Client: What should a nanobody do with an exposed methionine? My target, a copper resistance CopC family protein from a candidate division NC10 bacterium, has one in a strand of the site, right beside a lysine and a valine.
Target sequence: MSPRALRLALAVAAGIIWACETGIPPAQGHAIILESEPRQDATVATPKRLVLRFNSRLEKPLCSVQLVGGPRQRPVALLRPEADAAPDTLAYPLPPLEPGSYKVRWKVMAADGHVTEGAVPFTVTGAAPAQK
Starting nanobody: QVQLQESGGGLVQAGGSLRLSCAASGNLTSFNVMGWYRQAPGKEREFVASITWSRKTFYADSVKGRFTISRDNAKNTVYLQMNSLKPEDTAVYYCAVIDMVPGDRFSSDDYWGQGTQVTVSS
Each chain is numbered sequentially. How does this template meet that methionine, M109?

Consultant: With three binder side chains: V33 in CDR1, and T52 and F58 in CDR2. F58 also reaches the target's E59, A111, D112 and G113, while binder K56 forms a salt bridge with E59. In CDR3, I98 and M100 lie against the target's K107 and V115, and F106 covers Q66, R105, W106, K107 and E117. Nothing here is measured in a lab: the structures are computed, and each effect is called from how a structure prediction model rates the interface.

Client: Take R to W at position 105 with S to F at position 108, both in CDR3.

Consultant: This mutant is predicted to be severely damaging, so the template stays. R105 only grazes the target's S64, V65 and Q66, and S108 sits loosely near R105, K107 and E117. With the replacements, the model no longer places the binder confidently, so no new contacts can be read. Two bulky aromatics may simply be too large for these lightly touched spots.

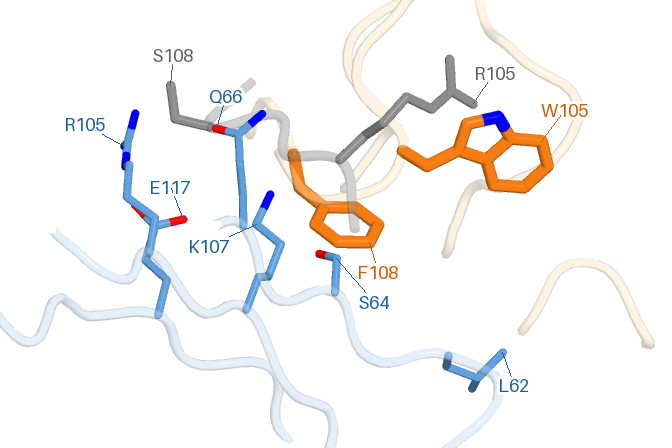
R to W at position 105 and S to F at position 108, laid onto the earlier design's pose near target residues L62, S64, Q66, R105, K107 and E117; old side chains are gray, new ones orange and the target's blue. In every panel, a dashed line is a polar contact in that particular model; only those that persist from model to model count as bonds in the text.

Client: In CDR2, what about S to N at position 50 together with F to W at position 58?

Consultant: The modelled interface improves, and this mutant becomes the template. W58 keeps F58's contacts with E59, M109, D112 and G113, adds L62, and its side chain hydrogen-bonds to the backbone of A111. N50 does likewise with the backbone of G113, which S50 only brushed. T52 lets go of M109. Tryptophan's larger aromatic surface and its polar group, absent in phenylalanine, probably suit this patch, though the two replacements are not separated.

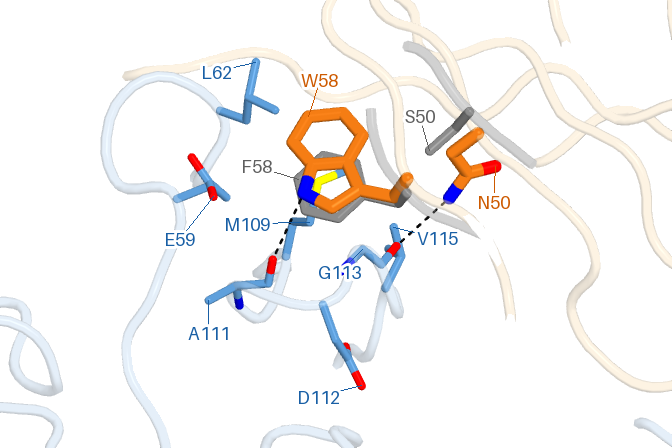
S to N at position 50 and F to W at position 58, with target residues E59, L62, M109, A111, D112, G113 and V115.

Client: Next, F to L at position 106 and S to G at position 108.

Consultant: Tolerated, by prediction: the mutant is about level with the template, which is kept. L106 holds on to the target's Q66 and R105 but gives up W106, K107 and E117. G108 stays near K107 only, and the neighbouring S107 loses its backbone hydrogen bond to K107. So much lost contact might suggest a decline, and the contacts don't explain why none is predicted.

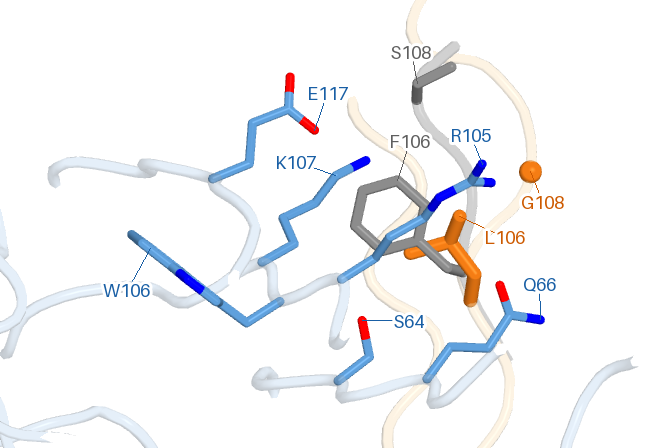
F to L at position 106 and S to G at position 108, with target residues S64, Q66, R105, W106, K107 and E117.

Client: Now four at once: K to R at position 56, I to Y at position 98, D to A at position 104 and F to I at position 106.

Consultant: Predicted binding is far weaker, and the template stands. Before the change, K56 pairs with E59, I98 lies on K107 and V115, the D104 side chain hydrogen-bonds to the backbone of L78, and F106 covers its usual patch. Afterwards no pose is reliable. R56 would keep the positive charge, so lost charge is no explanation there. Y98 is larger and more polar than isoleucine, which may sit badly beside V115, but four replacements together leave the cause open.

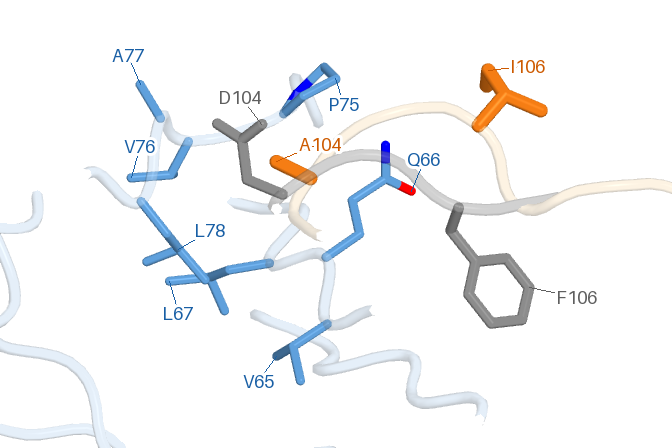
D to A at position 104 and F to I at position 106, laid onto the earlier design's pose, with target residues V65, Q66, L67, P75, V76, A77 and L78.

Client: And D to F at position 109 with D to V at position 110?

Consultant: The prediction is heavily damaging, so the template is unchanged. In it, D110 forms a salt bridge with the target's K107, despite having the like-charged E117 close by, and D109 sits loosely near K107. The mutant gets no trustworthy pose. Valine has no charge to offer K107, which is a likely part of the problem; the share owed to F109 is unknown.

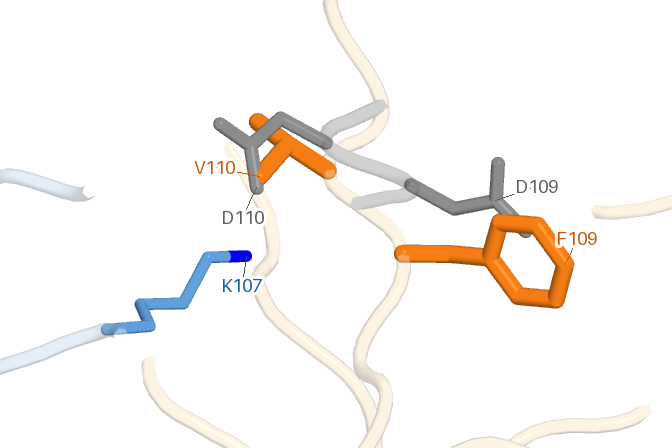
D to F at position 109 and D to V at position 110, laid onto the earlier design's pose beside target residue K107.

Client: Back to CDR2: W to E at position 58, plus P to V at position 102 in CDR3.

Consultant: The modelled interface deteriorates sharply, and the template carries on. W58 had been lying across E59, L62, M109, D112 and G113, with its side chain bonded to the A111 backbone; P102 merely skims P61, C63 and S64. The model finds no dependable placement for the mutant. Glutamate gives up the aromatic surface and brings negative charge near the target's E59 and D112, a plausible reason, although V102 came along too.

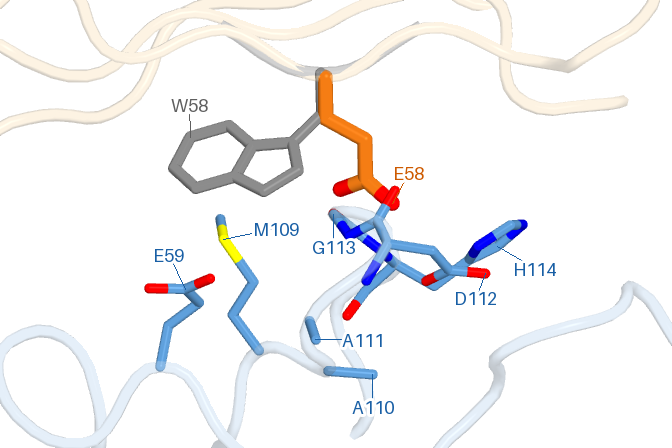
W to E at position 58, laid onto the earlier design's pose, with target residues E59, M109, A110, A111, D112, G113 and H114.

Client: Suppose position 58 goes from W to A, and position 103 from G to Q.

Consultant: That is predicted to be very damaging as well; the template holds. Alanine is too small to cover what W58 covers and cannot make its side-chain hydrogen bond. G103 pairs backbone to backbone with the target's V65, and glutamine adds bulk there. The pose is again unreliable, so the two effects can't be told apart.

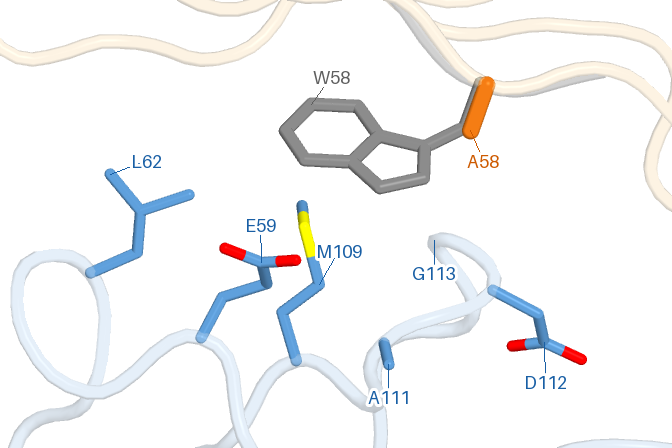
W to A at position 58, laid onto the earlier design's pose, with target residues E59, L62, M109, A111, D112 and G113.

Client: Then R to L at position 105 beside F to L at position 106.

Consultant: Predicted binding is weaker, though the pose survives, and the template is retained. L105 only grazes the target's Q66 and R105, while L106 is left with Q66 alone. Nearby, G103 loses its backbone pairing with V65, and D104 loses both its hydrogen bond and its packing at L78. This broad loss of contact probably accounts for the drop. L106 was tolerated alongside G108, so L105 is a suspect, but not a proven one.

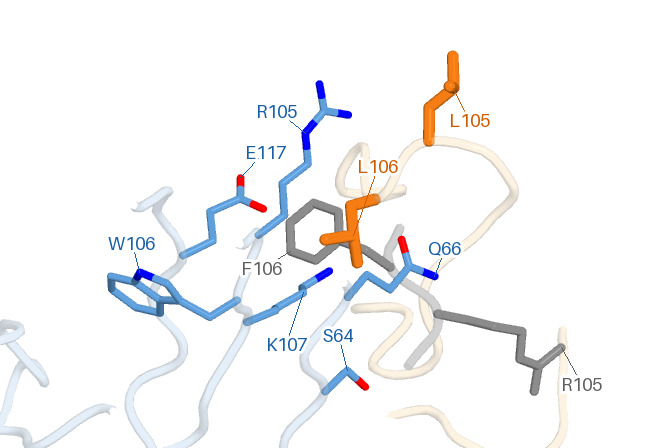
R to L at position 105 and F to L at position 106, with target residues S64, Q66, R105, W106, K107 and E117.

Client: What of M to L at position 100 with D to L at position 110?

Consultant: Strongly damaging, according to the prediction, so there is no new template. M100 rests on the target's L62, K107 and V115, and leucine is at least hydrophobic too. D110 is the sharper change: leucine cannot keep the salt bridge with K107. That makes L110 the likelier culprit, but only by inference, since the mutant has no confident pose to inspect.

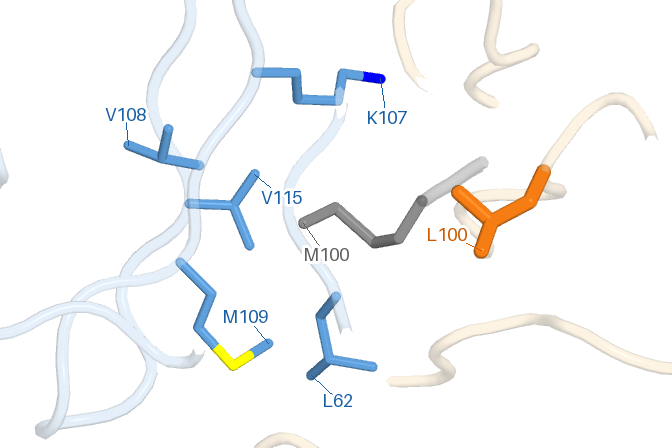
M to L at position 100, laid onto the earlier design's pose, with target residues L62, K107, V108, M109 and V115.

Client: Try W to L at position 58 and F to Y at position 106.

Consultant: The mutant is predicted to bind much more weakly, and the template remains. Leucine is greasy enough for L62 and M109, but it lacks tryptophan's aromatic breadth and its polar group for the A111 backbone. Y106 keeps the ring and adds a hydroxyl. With no settled pose, its contribution can't be judged.

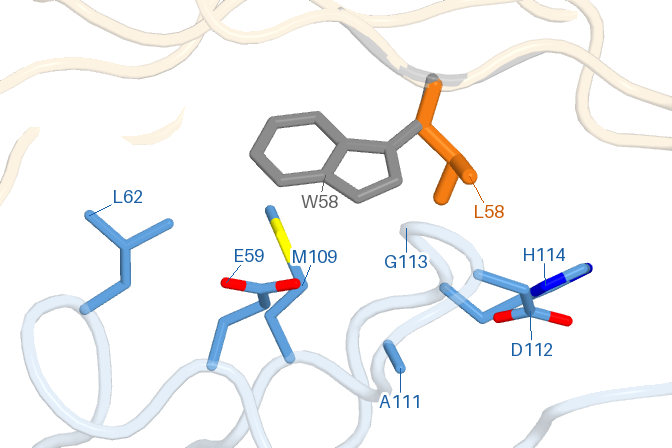
W to L at position 58, laid onto the earlier design's pose, with target residues E59, L62, M109, A111, D112, G113 and H114.

Client: Consider V to S at position 101 and D to F at position 104.

Consultant: The modelled interface deteriorates, so the template is kept. V101's backbone hydrogen bond to the target's S64 is gone, with S101 only close by. F104 leaves L78 for P75, and the whole pose shifts. M100 gains a backbone hydrogen bond to S64 but comes away from L62, and G103 loses V65. Pulling a hydrophobic methionine off a leucine is a plausible cost, though the shift blurs the cause.

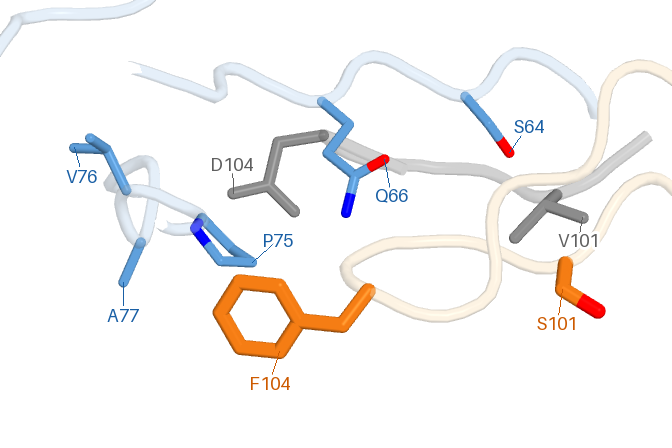
V to S at position 101 and D to F at position 104, the old binder laid onto the new pose, with target residues S64, Q66, P75, V76 and A77.

Client: The same two positions again: V to G at position 101 and D to R at position 104.

Consultant: Predicted to be advantageous, and this becomes the template. G101 now pairs backbone to backbone with the target's L62 in place of V101's bond to S64. R104 leaves L78, forms a salt bridge with E117 and lies along K107 despite the like charge. F106 moves onto S64 and V65 and off W106 and K107, while G103 loses V65. The new pairing of opposite charges at E117 may help, but G101 arrived with it.

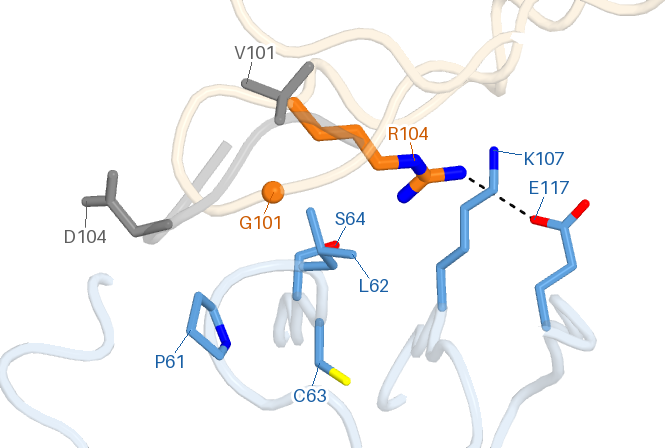
V to G at position 101 and D to R at position 104, the old binder laid onto the new pose, with target residues P61, L62, C63, S64, K107 and E117.

Client: How about D to R at position 99 and S to D at position 107?

Consultant: Predicted binding is stronger, and the mutant takes over as the template. R99 keeps the backbone hydrogen bond to the target's K107 that D99 had, and position 107 has no steady target contact before or after. The contacts don't explain the gain.

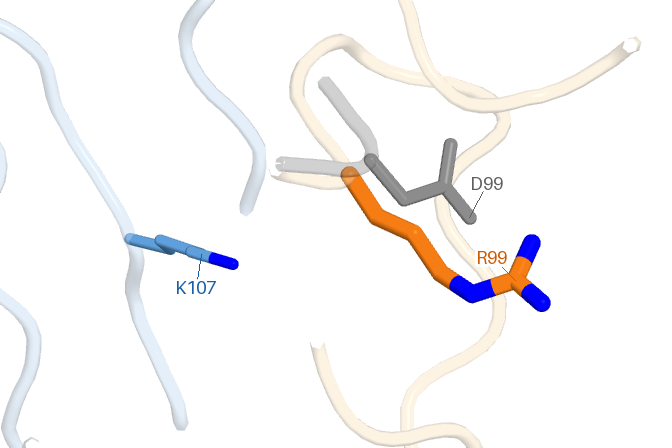
D to R at position 99, the old binder laid onto the new pose, beside target residue K107.

Client: In CDR2 again, R to G at position 55 and Y to R at position 59.

Consultant: Essentially neutral in the prediction, so the template stays put. Position 55 has no steady contact with either residue, and position 59 only brushes the target's D112 both times. With so little contact at stake, little change is unsurprising.

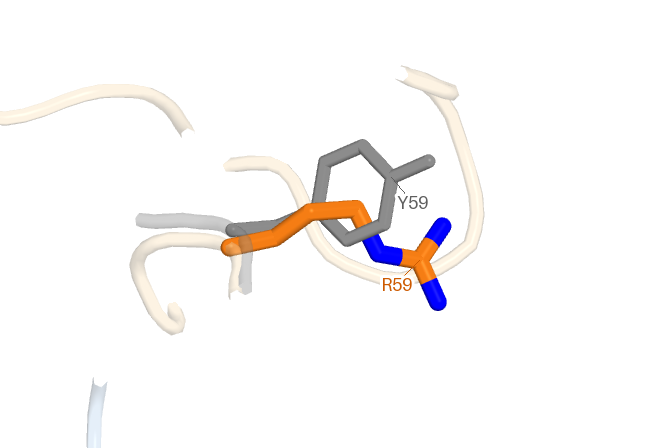
Y to R at position 59, with no target residue close enough to be drawn.

Client: Then R to V at position 104 along with D to Y at position 110.

Consultant: This is predicted to be damaging, and the template is retained. R104 had been lying on the target's S64 and K107; V104 only skims S64. Y110 still rests on K107 but cannot replace the salt bridge D110 made, a likely loss. The pose also shifts, so neither replacement can be blamed alone.

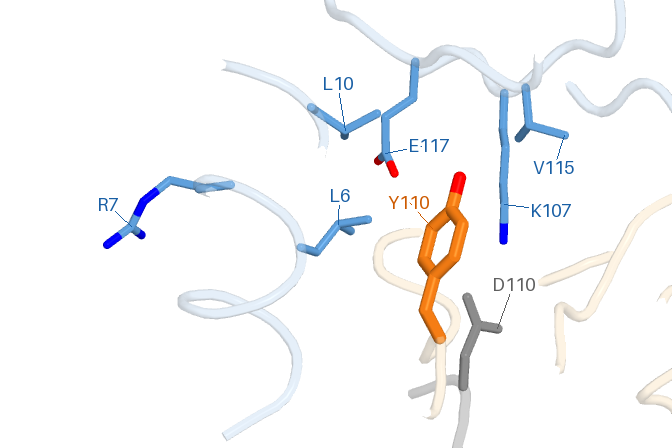
D to Y at position 110, with target residues L6, R7, L10, K107, V115 and E117.

Client: And I to R at position 98 with D to R at position 110?

Consultant: The modelled interface collapses, leaving the template as it was. D110's salt bridge with the target's K107 would become two positive charges facing each other, and I98 also sits near K107, so R98 adds a third. Repulsion is the natural inference, but there is no confident pose to confirm it.

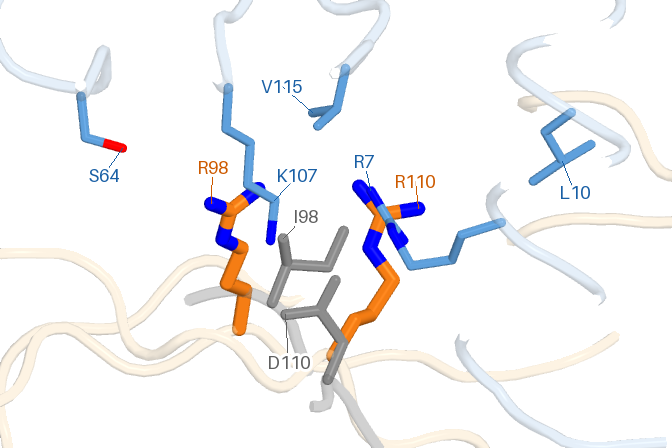
I to R at position 98 and D to R at position 110, laid onto the earlier design's pose, with target residues R7, L10, S64, K107 and V115.

Client: What about V to H at position 33 and D to N at position 109?

Consultant: Severely damaging, the prediction says, and the template survives. V33 packs against the target's L62 and M109, where histidine is larger and more polar, probably a poor match. D109 only grazes R4, and asparagine drops its charge. The pose is lost, so the two can't be separated.

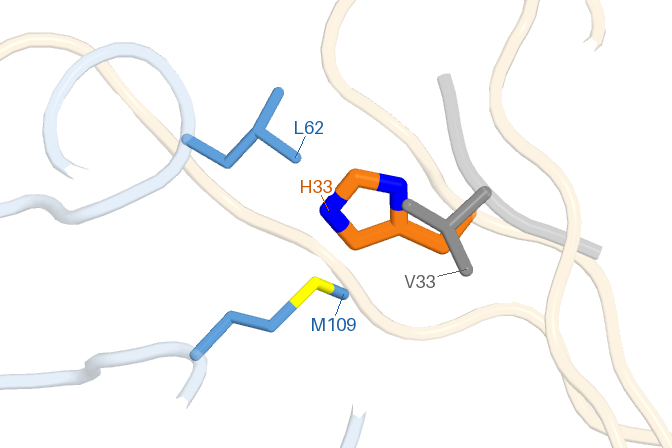
V to H at position 33, with target residues L62 and M109.

Client: Another set of four: Y to R at position 59, R to G at position 105, F to Q at position 106 and S to G at position 108.

Consultant: The modelled interface improves, and this mutant becomes the template. F106 had packed on V65 and Q66. Q106 packs on Q66 and R105, and its side chain hydrogen-bonds with S64 and with the backbone of R105, which phenylalanine's cannot do. G105 lightly touches S64 and K107, R59 still only brushes D112, and G108 has no steady contact. R104 comes off K107 as the pose shifts. Q106's polarity is a reasonable explanation, but the four are not isolated.

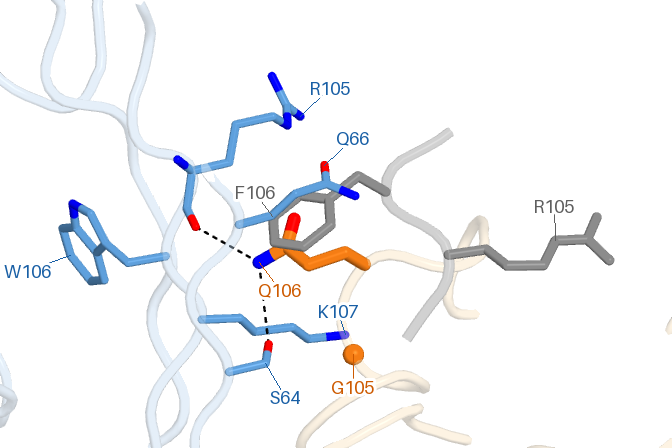
R to G at position 105 and F to Q at position 106, the old binder laid onto the new pose, with target residues S64, Q66, R105, W106 and K107.

Client: Which design stands as the overall best, and how does it compare with the start?

Consultant: That last mutant does. It is predicted to be far better than the starting nanobody, with a confidently modelled interface.
Best design: QVQLQESGGGLVQAGGSLRLSCAASGNLTSFNVMGWYRQAPGKEREFVANITWSRKTWRADSVKGRFTISRDNAKNTVYLQMNSLKPEDTAVYYCAVIRMGPGRGQDGDDYWGQGTQVTVSS

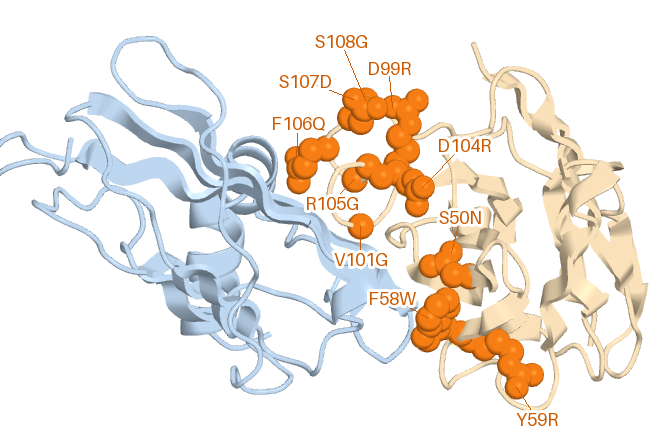
The whole final complex, target pale blue and binder pale orange, with the side chains that differ from the start as orange spheres.

Client: So what does this target want from a binder?

Consultant: The predictions favor a broad aromatic with a polar group at position 58: W covers L62 and M109 and hydrogen-bonds to the A111 backbone, and E, A and L there all came with steep losses. Beside it, they favor a small hydrophobic V at position 33 against M109, N at position 50 for the G113 backbone, and K at position 56 for E59.

In CDR3, keep a negative charge at position 110 for K107; V, L, Y and R all went with declines. Keep hydrophobic residues at positions 98 and 100, and G at position 101, where the backbone pairs with L62. Position 106 is more forgiving: L was tolerated once, and Q looks best for S64 and the R105 backbone. Avoid bulk at positions 105 and 108, where glycine sits in the best design. R at position 104 did better than D, though its salt bridge with E117 doesn't last into the final interface.

Nearly all these replacements were tried in company, so each lesson is a lean rather than a proof, and whether any of these designs really binds is unknown.